Mutating a minibinder against a bacterial CBS domain-containing protein

The starting design was a 76-residue minibinder that laid its fourth strand against a bacterial CBS domain-containing protein.

Target sequence: MTKSPQSIGLAQNLAHAHKLMREHRIRHLPVLDGGILVGVISERDLHLIETLRDVDPEKVTVEEAMTPAVYTISPDAPLDEVSREMAEHKYGSAIVLDRGKVVGVFTMTDGMRALAHLLEARRAELRSGNPRDVPRAPRRARSSLIRAS

Starting binder: MVYVARAETENSGYKFRAYYNEEKELYEVETYKDDSDDLYSFDEDNFLSIIRLPTLEELLEWIEENATSIEFFEEQ

Modelled complex:
């Protein structure tokens, strides 16, 4: 999970979105309007609208480029369930909310990073000559309700 | 019981629909764009996000912080 409180306002422009993404080395920003989560804007969204449309990024608002209908999760959401949902519905990110406040973004890249760590740990365990070769049975998953457009 | 509320910002209008999710044992608040005069009409095409709050107190605090008007009514 990428823990980033960085967000952008609905009425700010694409140039500002670019600046925040560069400065914080992130590719997704939650979009807020008066504290209300209204969308997500990604580097891909910026690239698509600016490259194909030849727009002036100082004159286009985040609202015009963002993806509404945000996939949200709690901080304790089971990662296997989140990963499955993201893959099935092709969500590029999940906005992590804790008691109604944005506390982070979980991306497909974060998911792949977690997978790499799990595989590295399993290989290290096997090289030690005492492998735990039986995956754990899935635990009872916490329910998560997902709203998609 | 379903809670319904509105917010207006300098940029847009929003509607909220909140309820207790008995399966998850928490409150959920759905946010929609406000594109009609009917407070109780929620079009899925206007869906923006959903948040989860563990208690009624936190739900009411969220609504007080984020909404400009609120109504309560019995579940339909």
């Amino acid at each position: 999970m990428t823990k980033s409180p960085q967000s952008i306002g609905l009425a700010q422009n694409l140039a500002h979105a670019h600046k925040l993404m560069r400065e914080h080395r992130i590719r997704h920003l939650p979009v807020l309007d008066g504290g209300i989560l209204v969308g997500v804007i990604s580097e891909r969204d910026l690239h698509l609208i600016e490259t194909l449309r030849d727009v002036d990024p100082e004159k286009v608002t985040v609202e015009e480029a963002m993806t509404p209908a945000v996939y949200t999760i709690s901080p304790d959401a089971p990662l296997d369930e989140v990963s499955r949902e993201m893959a099935e519905h092709k969500y590029g990110s999940a906005i992590v909310l804790d008691r109604g406040k944005v506390v982070g973004v979980f991306t497909m890249t974060d998911g792949m990073r977690a997978l790499a760590h799990l595989l590295e740990a399993r290989r290290a365990e096997l090289r030690s000559g005492n492998p735990r070769d039986v995956p754990r049975a899935p635990r009872r998953a916490r329910s998560s309700l997902i709203r998609a457009s | 019981m379903v809670y319904v509320a509105r917010a207006e910002t300098e940029n847009s209008g929003y509607k909220f629909r909140a309820y207790y999710n008995e399966e998850k044992e928490l409150y959920e608040v759905e946010t929609y764009k406000d594109d009609s005069d009917d407070l109780y009409s929620f079009d899925e095409d206007n869906f923006l996000s959903i948040i989860r709050l563990p208690t009624l107190e936190e739900l009411l605090e969220w609504i007080e912080e984020n909404a400009t008007s609120i109504e309560f009514f019995e579940e339909q």

On that strand, L48 made backbone hydrogen bonds with target A69 and V70, while I50 and R52 bonded to target T72. Binder T9, N11 and Y14 gathered around target D33, and binder L53 and E58 leaned on target R99. All structures and outcomes here were computed, and none was confirmed by experiment. Mutations always refer to the binder, and the template means the best design at the time.

The N11H, S41V, L53F design came out ahead of the start in predicted affinity. Loop residue H11 still touched target D33 but lost the hydrogen bond, and V41 lay off the interface. The larger F53 reached target G100 as well as R99, a plausible but unisolated source of the gain. This became the template.

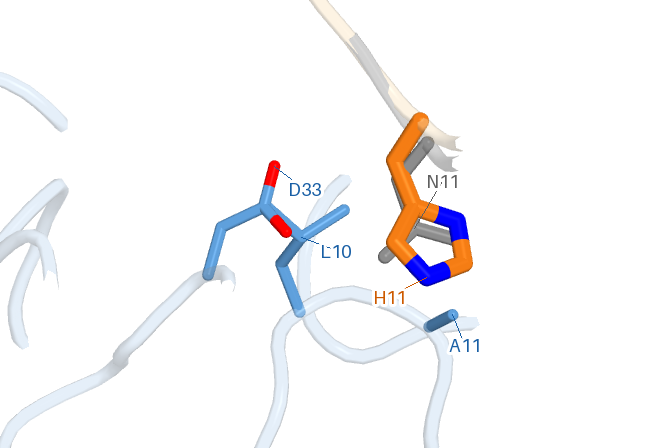
N11H beside target L10, A11 and D33, with the old side chain gray, the new one orange and target residues blue. Throughout, dashed lines are the polar contacts of just the one model drawn; the text goes by what most predictions agree on, which may be fewer bonds.

With L48N, I50F and R52M, the modelled hold was far looser than the template's, and the binder could not be placed reliably. L48 had rested on target V38 and P68, and R52 had bonded to target T72, so losing both a greasy contact and a hydrogen-bond donor may have undone the fourth strand's fit.

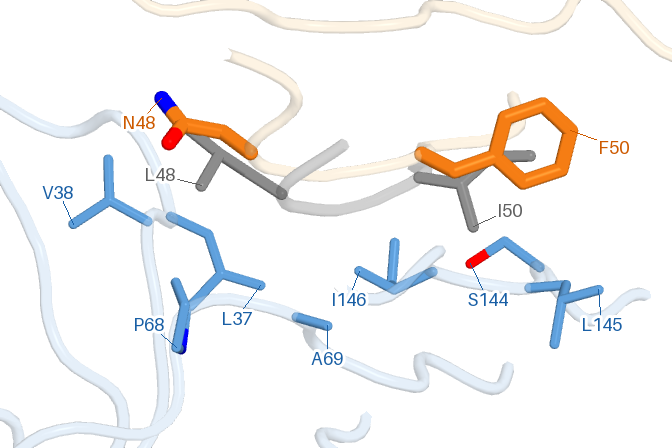
L48N and I50F with target residues including L37, V38, P68 and A69.

For S12R, Y40E and V41E, predicted binding went up. S12 had only grazed target D33, whereas the long, positive R12 formed a salt bridge with target E63. Neither loop glutamate made a lasting contact, so the bridge seemed the likeliest cause. Binder H11 also gained a bond to target D33, while S49 lost one to target L37. All three mutations were kept.

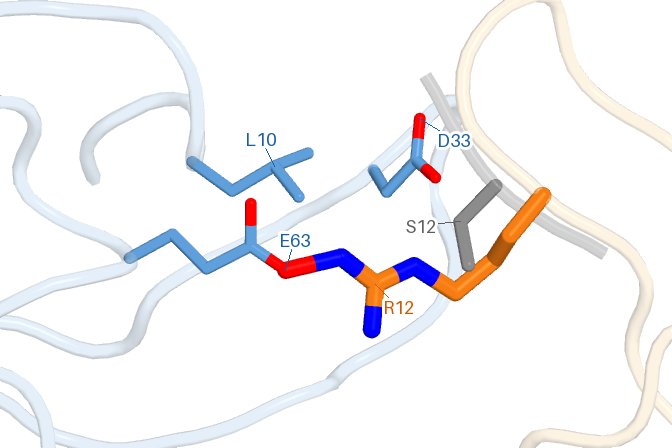
S12R with target L10, D33 and E63.

The F47L, I51S, F72Y form was predicted to grip about as tightly as the template, which stayed in place. Position 47 remained marginal and position 72 uninvolved. S51 gave up isoleucine's packing against target G100, perhaps offset by F53 settling there and S49 bonding to target L37 again.

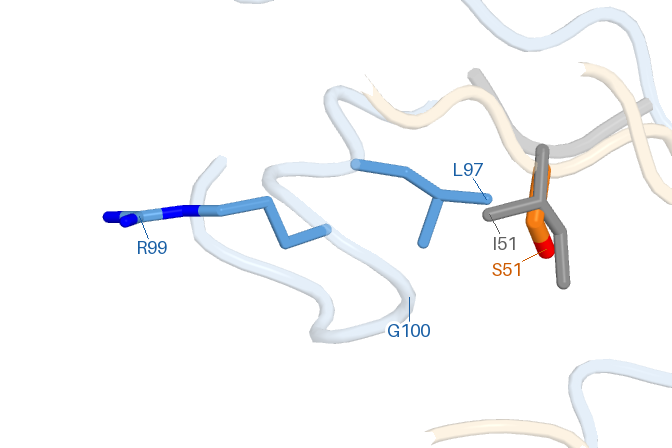
I51S with target L97, R99 and G100.

Comparing Y14Q, K24D and I50V with the template gave the template a large advantage in computed binding, and no dependable arrangement emerged. On the second strand, Y14 had bonded to target D33 while covering I36 and V38, a double job glutamine probably could not do. K24 had been off the interface, and I50 had bonded through its backbone.

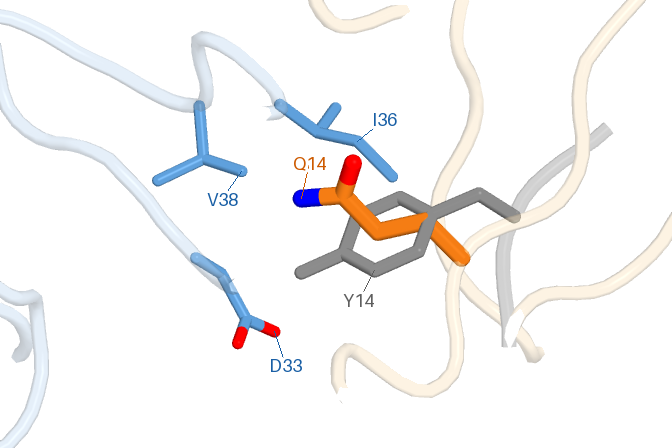
Y14Q laid onto the earlier design's pose, with target D33, I36 and V38.

Once T9K, S49A, I51T and R52K were introduced, the predicted interaction weakened sharply. K9 lost threonine's hydrogen bond to target D33, and K52 lost arginine's bonds to target T72, suggesting that charge alone could not replace the guanidinium group. A49 remained marginal and T51 touched target L97 and G100, but the binder shifted and H11 lost its contacts.

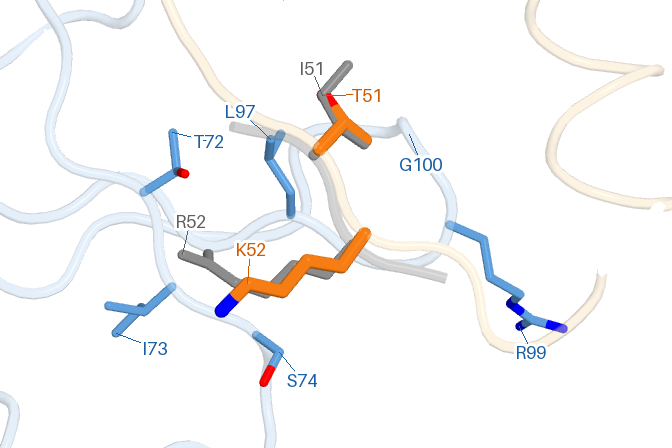
R52K and I51T with target T72, L97, R99 and G100.

The T9R, K24R, F47S design came out far behind in expected affinity. R9 bonded to the backbone of target G34 instead of to D33, and the binder moved, again pulling H11 away. R24 and S47 only brushed the target. A long, basic residue at position 9 may have crowded this loop.

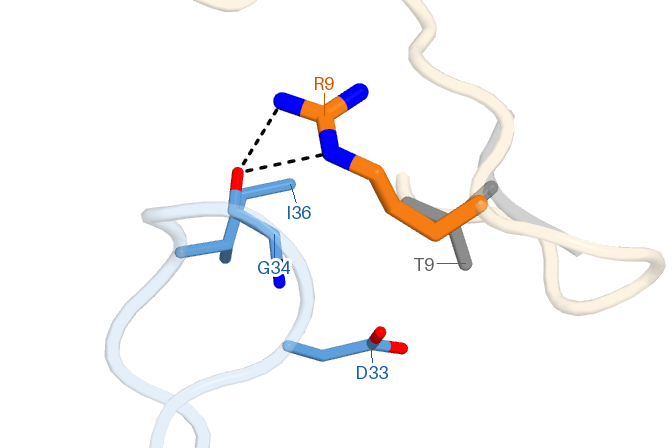
T9R with target D33, G34 and I36.

Judged against the template, F47Y, L48S, I50P and F53Y gave a far looser predicted hold, with no trustworthy placement. Proline lacks a backbone NH and tends to disrupt strands, a likely problem where I50's backbone had bonded to target T72. Serine also offered little to replace L48's packing.

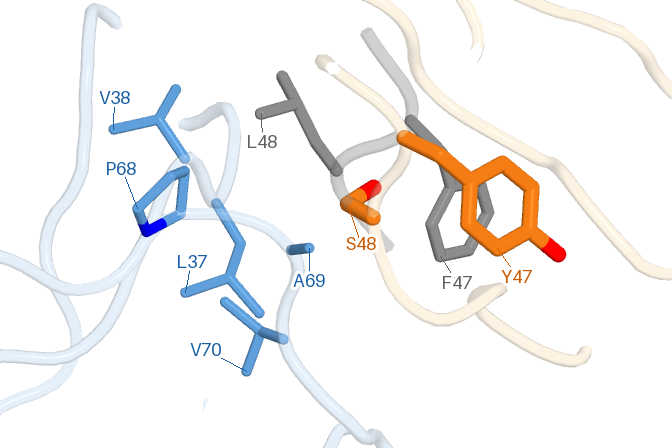
L48S and F47Y laid onto the earlier design's pose, with target V38, P68, A69 and V70.

With K33R, D38S, I51S and L60K, computed binding went up. R33 just reached target P68, while S38 and K60 made no lasting contact. As in the earlier I51S design, position 51 eased off target G100, F53 packed there and S49 bonded to target L37. That design had only tied, so these contacts did not fully explain the gain. This became the template.

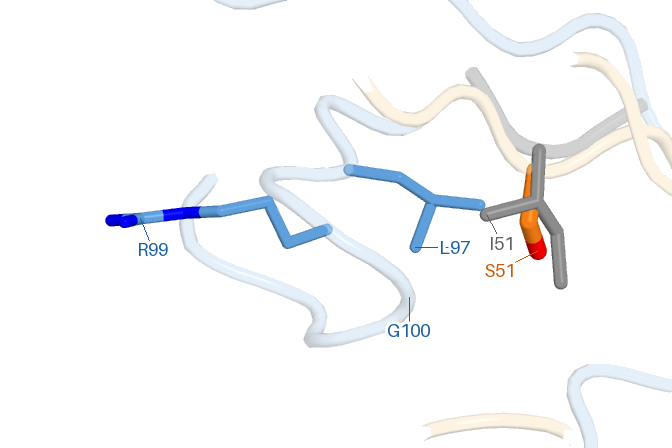
I51S beside target L97, R99 and G100.

The L48Y, S49G, E58F form was modelled to grip far less tightly. The bulky Y48 lost the backbone pairing with target V70, G49 lost the bond to target L37, and F58 gave up glutamate's salt bridge with target R99. The strand apparently slid, since I50 now paired with target V70 and the bonds to target T72 vanished.

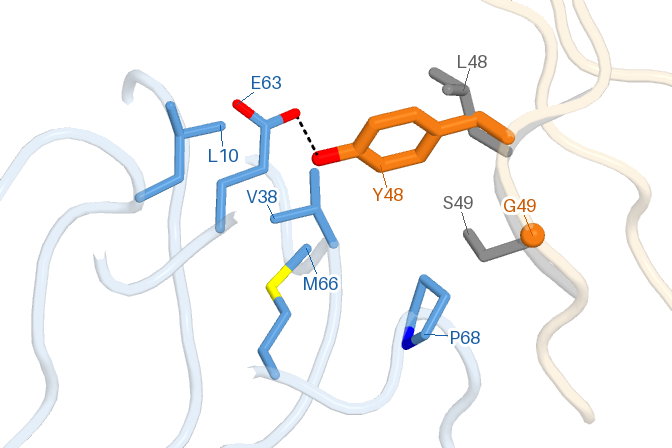
L48Y and S49G, with the old binder laid onto the new pose, near target V38, M66 and P68.

Between the A7Y, Y14W, L26H design and the template, predicted binding heavily favored the template. On the first strand, Y7 added a bond to target G34, while W14 kept the bond to target D33 and H26 stayed clear. Yet the binder shifted, and H11 and S49 lost packing, perhaps because the larger rings needed more room.

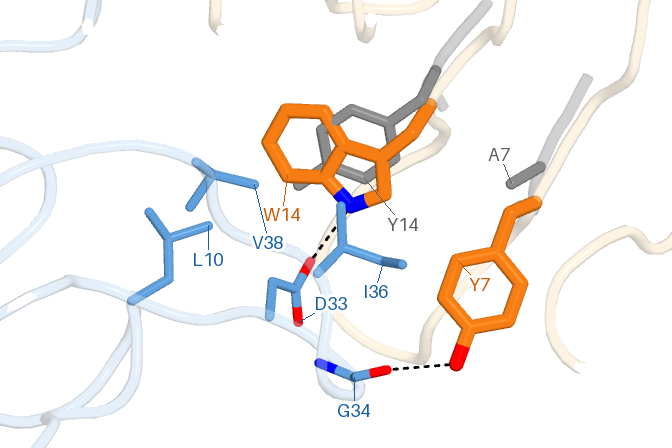
Y14W and A7Y with target L10, D33, G34, I36 and V38.

After R12V, L26K and F47Y went in, the modelled interaction weakened. V12 could not keep the salt bridge with target E63. Binder R33 took it over, K26 paired with target D76 and Y47 rested against target A69, but these additions apparently did not make up for R12.

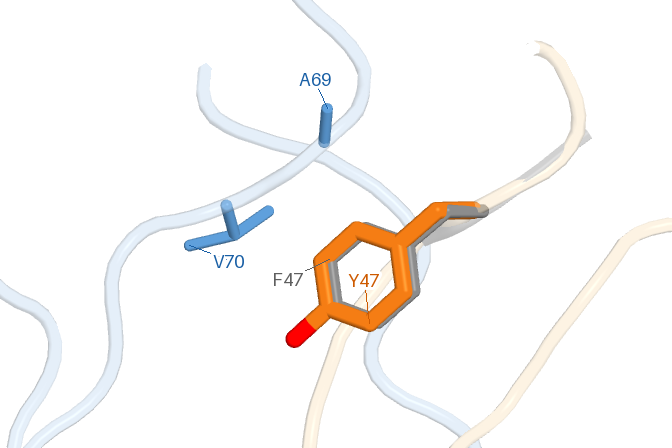
F47Y with target A69 and V70.

The S38D, S51I, F53L design, which restored three starting residues, came out behind in predicted affinity. I51 packed against target L97 and G100, but binder positions 53 and 62 both lost G100, and D38 stayed off the interface. That patch may have been better served by the aromatic F53 and W62.

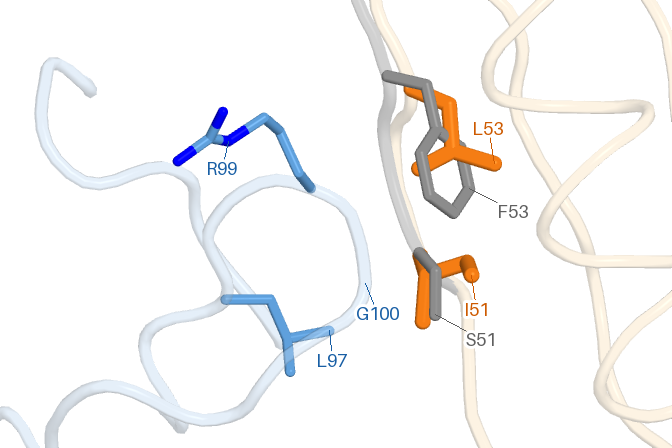
F53L and S51I with target L97, R99 and G100.

The computed hold of the Y14Q, L26K, L48F, S51A design was far looser, and its position on the target was uncertain. Positions 26 and 51 had contributed little contact, whereas Y14 and L48 had both covered target V38, making those two replacements the likelier culprits.

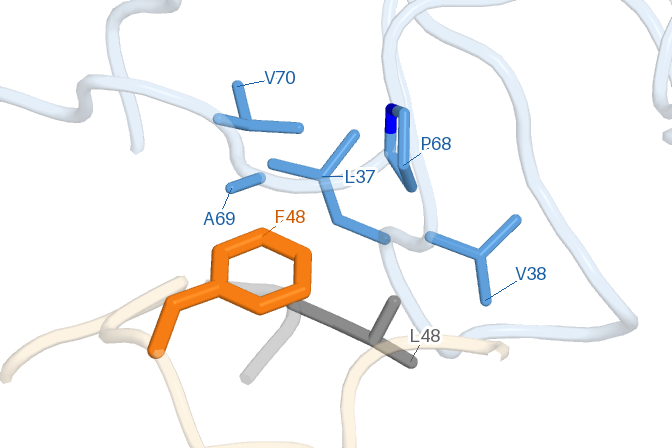
L48F laid onto the earlier design's pose, with target V38, P68 and V70.

For Y14N, F53S and P54Y, predicted binding went down steeply, leaving no credible docking. Small polar residues replaced the rings that had covered target I36 and V38 in one patch and R99 and G100 in another, probably loosening both. Loop residue P54 had also leaned on target R99.

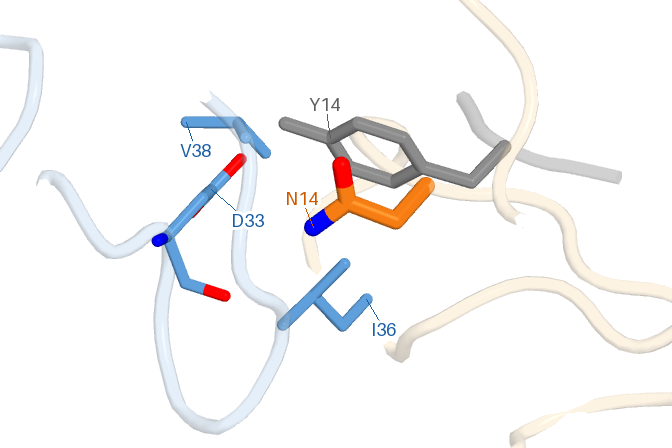
Y14N laid onto the earlier design's pose, with target D33, I36 and V38.

The F47V, R52N, F53W form was expected to grip much less tightly. W53 kept phenylalanine's contacts and V47 stayed peripheral, but the short N52 lost the bonds to target T72, which seemed the main cost. Binder E58 also stopped packing against target R99.

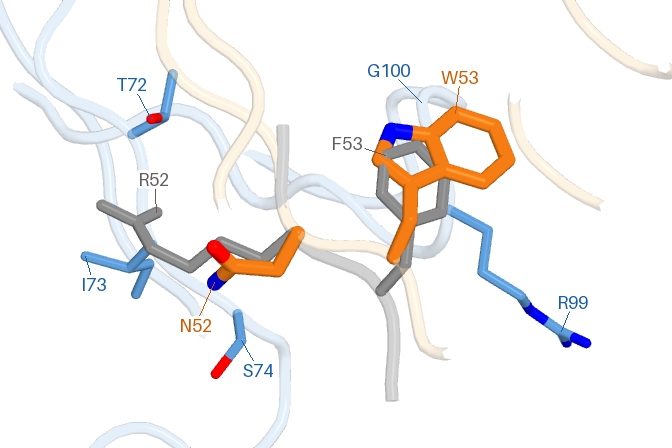
R52N and F53W with target T72, S74, R99 and G100.

Against S49Y, I50L, S51N and E58R, the template had a wide advantage in modelled binding. Y49 traded serine's bond to target L37 for broader packing, L50 kept its backbone bond and N51 touched target L97. On the helix, R58 put a positive charge beside target R99, probably turning attraction into repulsion. The binder shifted, and its F16 left target I36.

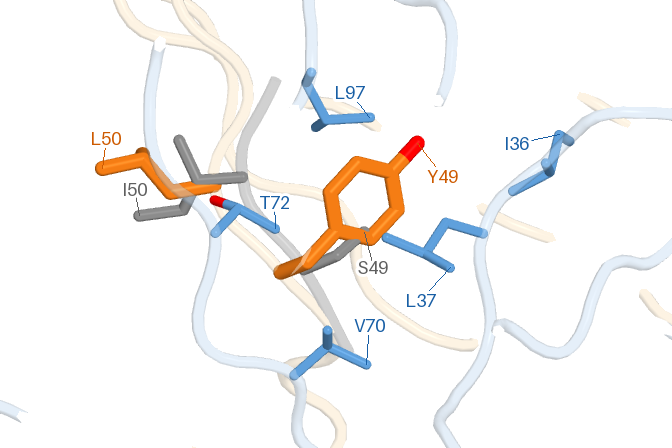
S49Y and I50L with target I36, L37, V70, T72 and L97.

Once H11Y, S51T and R52K were introduced, the predicted interaction weakened greatly. Y11 exchanged target D33 for target A11, and T51 rested on target L97. K52 again failed to bond to target T72, adding to the indirect case for arginine.

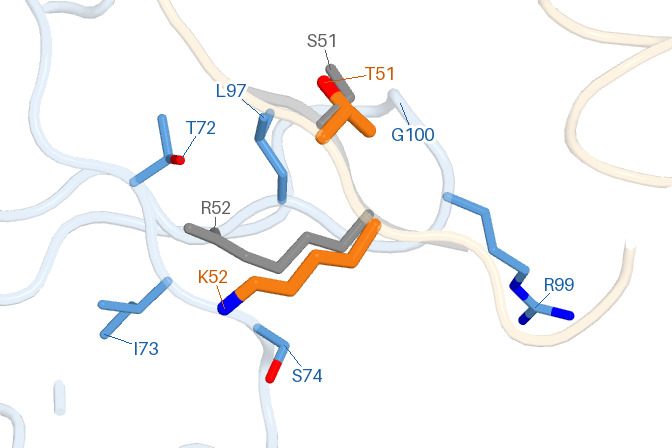
R52K and S51T with target T72, S74, L97 and R99.

The best design overall was the template established by K33R, D38S, I51S and L60K, which also carried N11H, S12R, Y40E, S41E and L53F relative to the start. It was predicted to bind far better than the starting design, with a confidently modelled interface.

Final binder: MVYVARAETEHRGYKFRAYYNEEKELYEVETYRDDSDSLEEFDEDNFLSISRFPTLEELKEWIEENATSIEFFEEQ

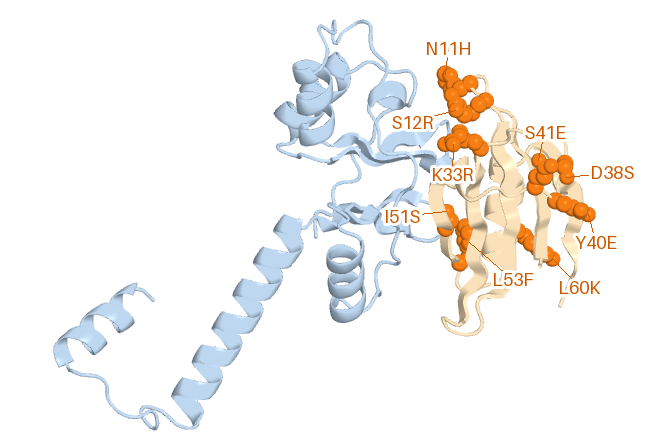
The final complex, with the target pale blue, the binder pale orange and side chains that differ from the start as orange spheres.

For this target, the predictions favored a fourth strand held in register: leucine at 48 against target V38 and P68, a small serine at 49 bonding to target L37, and I50's backbone and an arginine at 52 bonding to target T72. Around target D33, they favored binder T9, H11 and Y14, whose ring also covered target I36 alongside F16, with R12 reaching target E63. Near target R99 and G100, they favored the binder's aromatic F53 and W62 and acidic E58, and a small residue sufficed at 51.

They disfavored long basic residues at 9, ringless or larger ones at 14, polar or aromatic ones at 48, proline at 50, positive charge at 58 and every replacement tried at 52, even lysine. Because mutations always came in groups, each of these preferences remained an inference.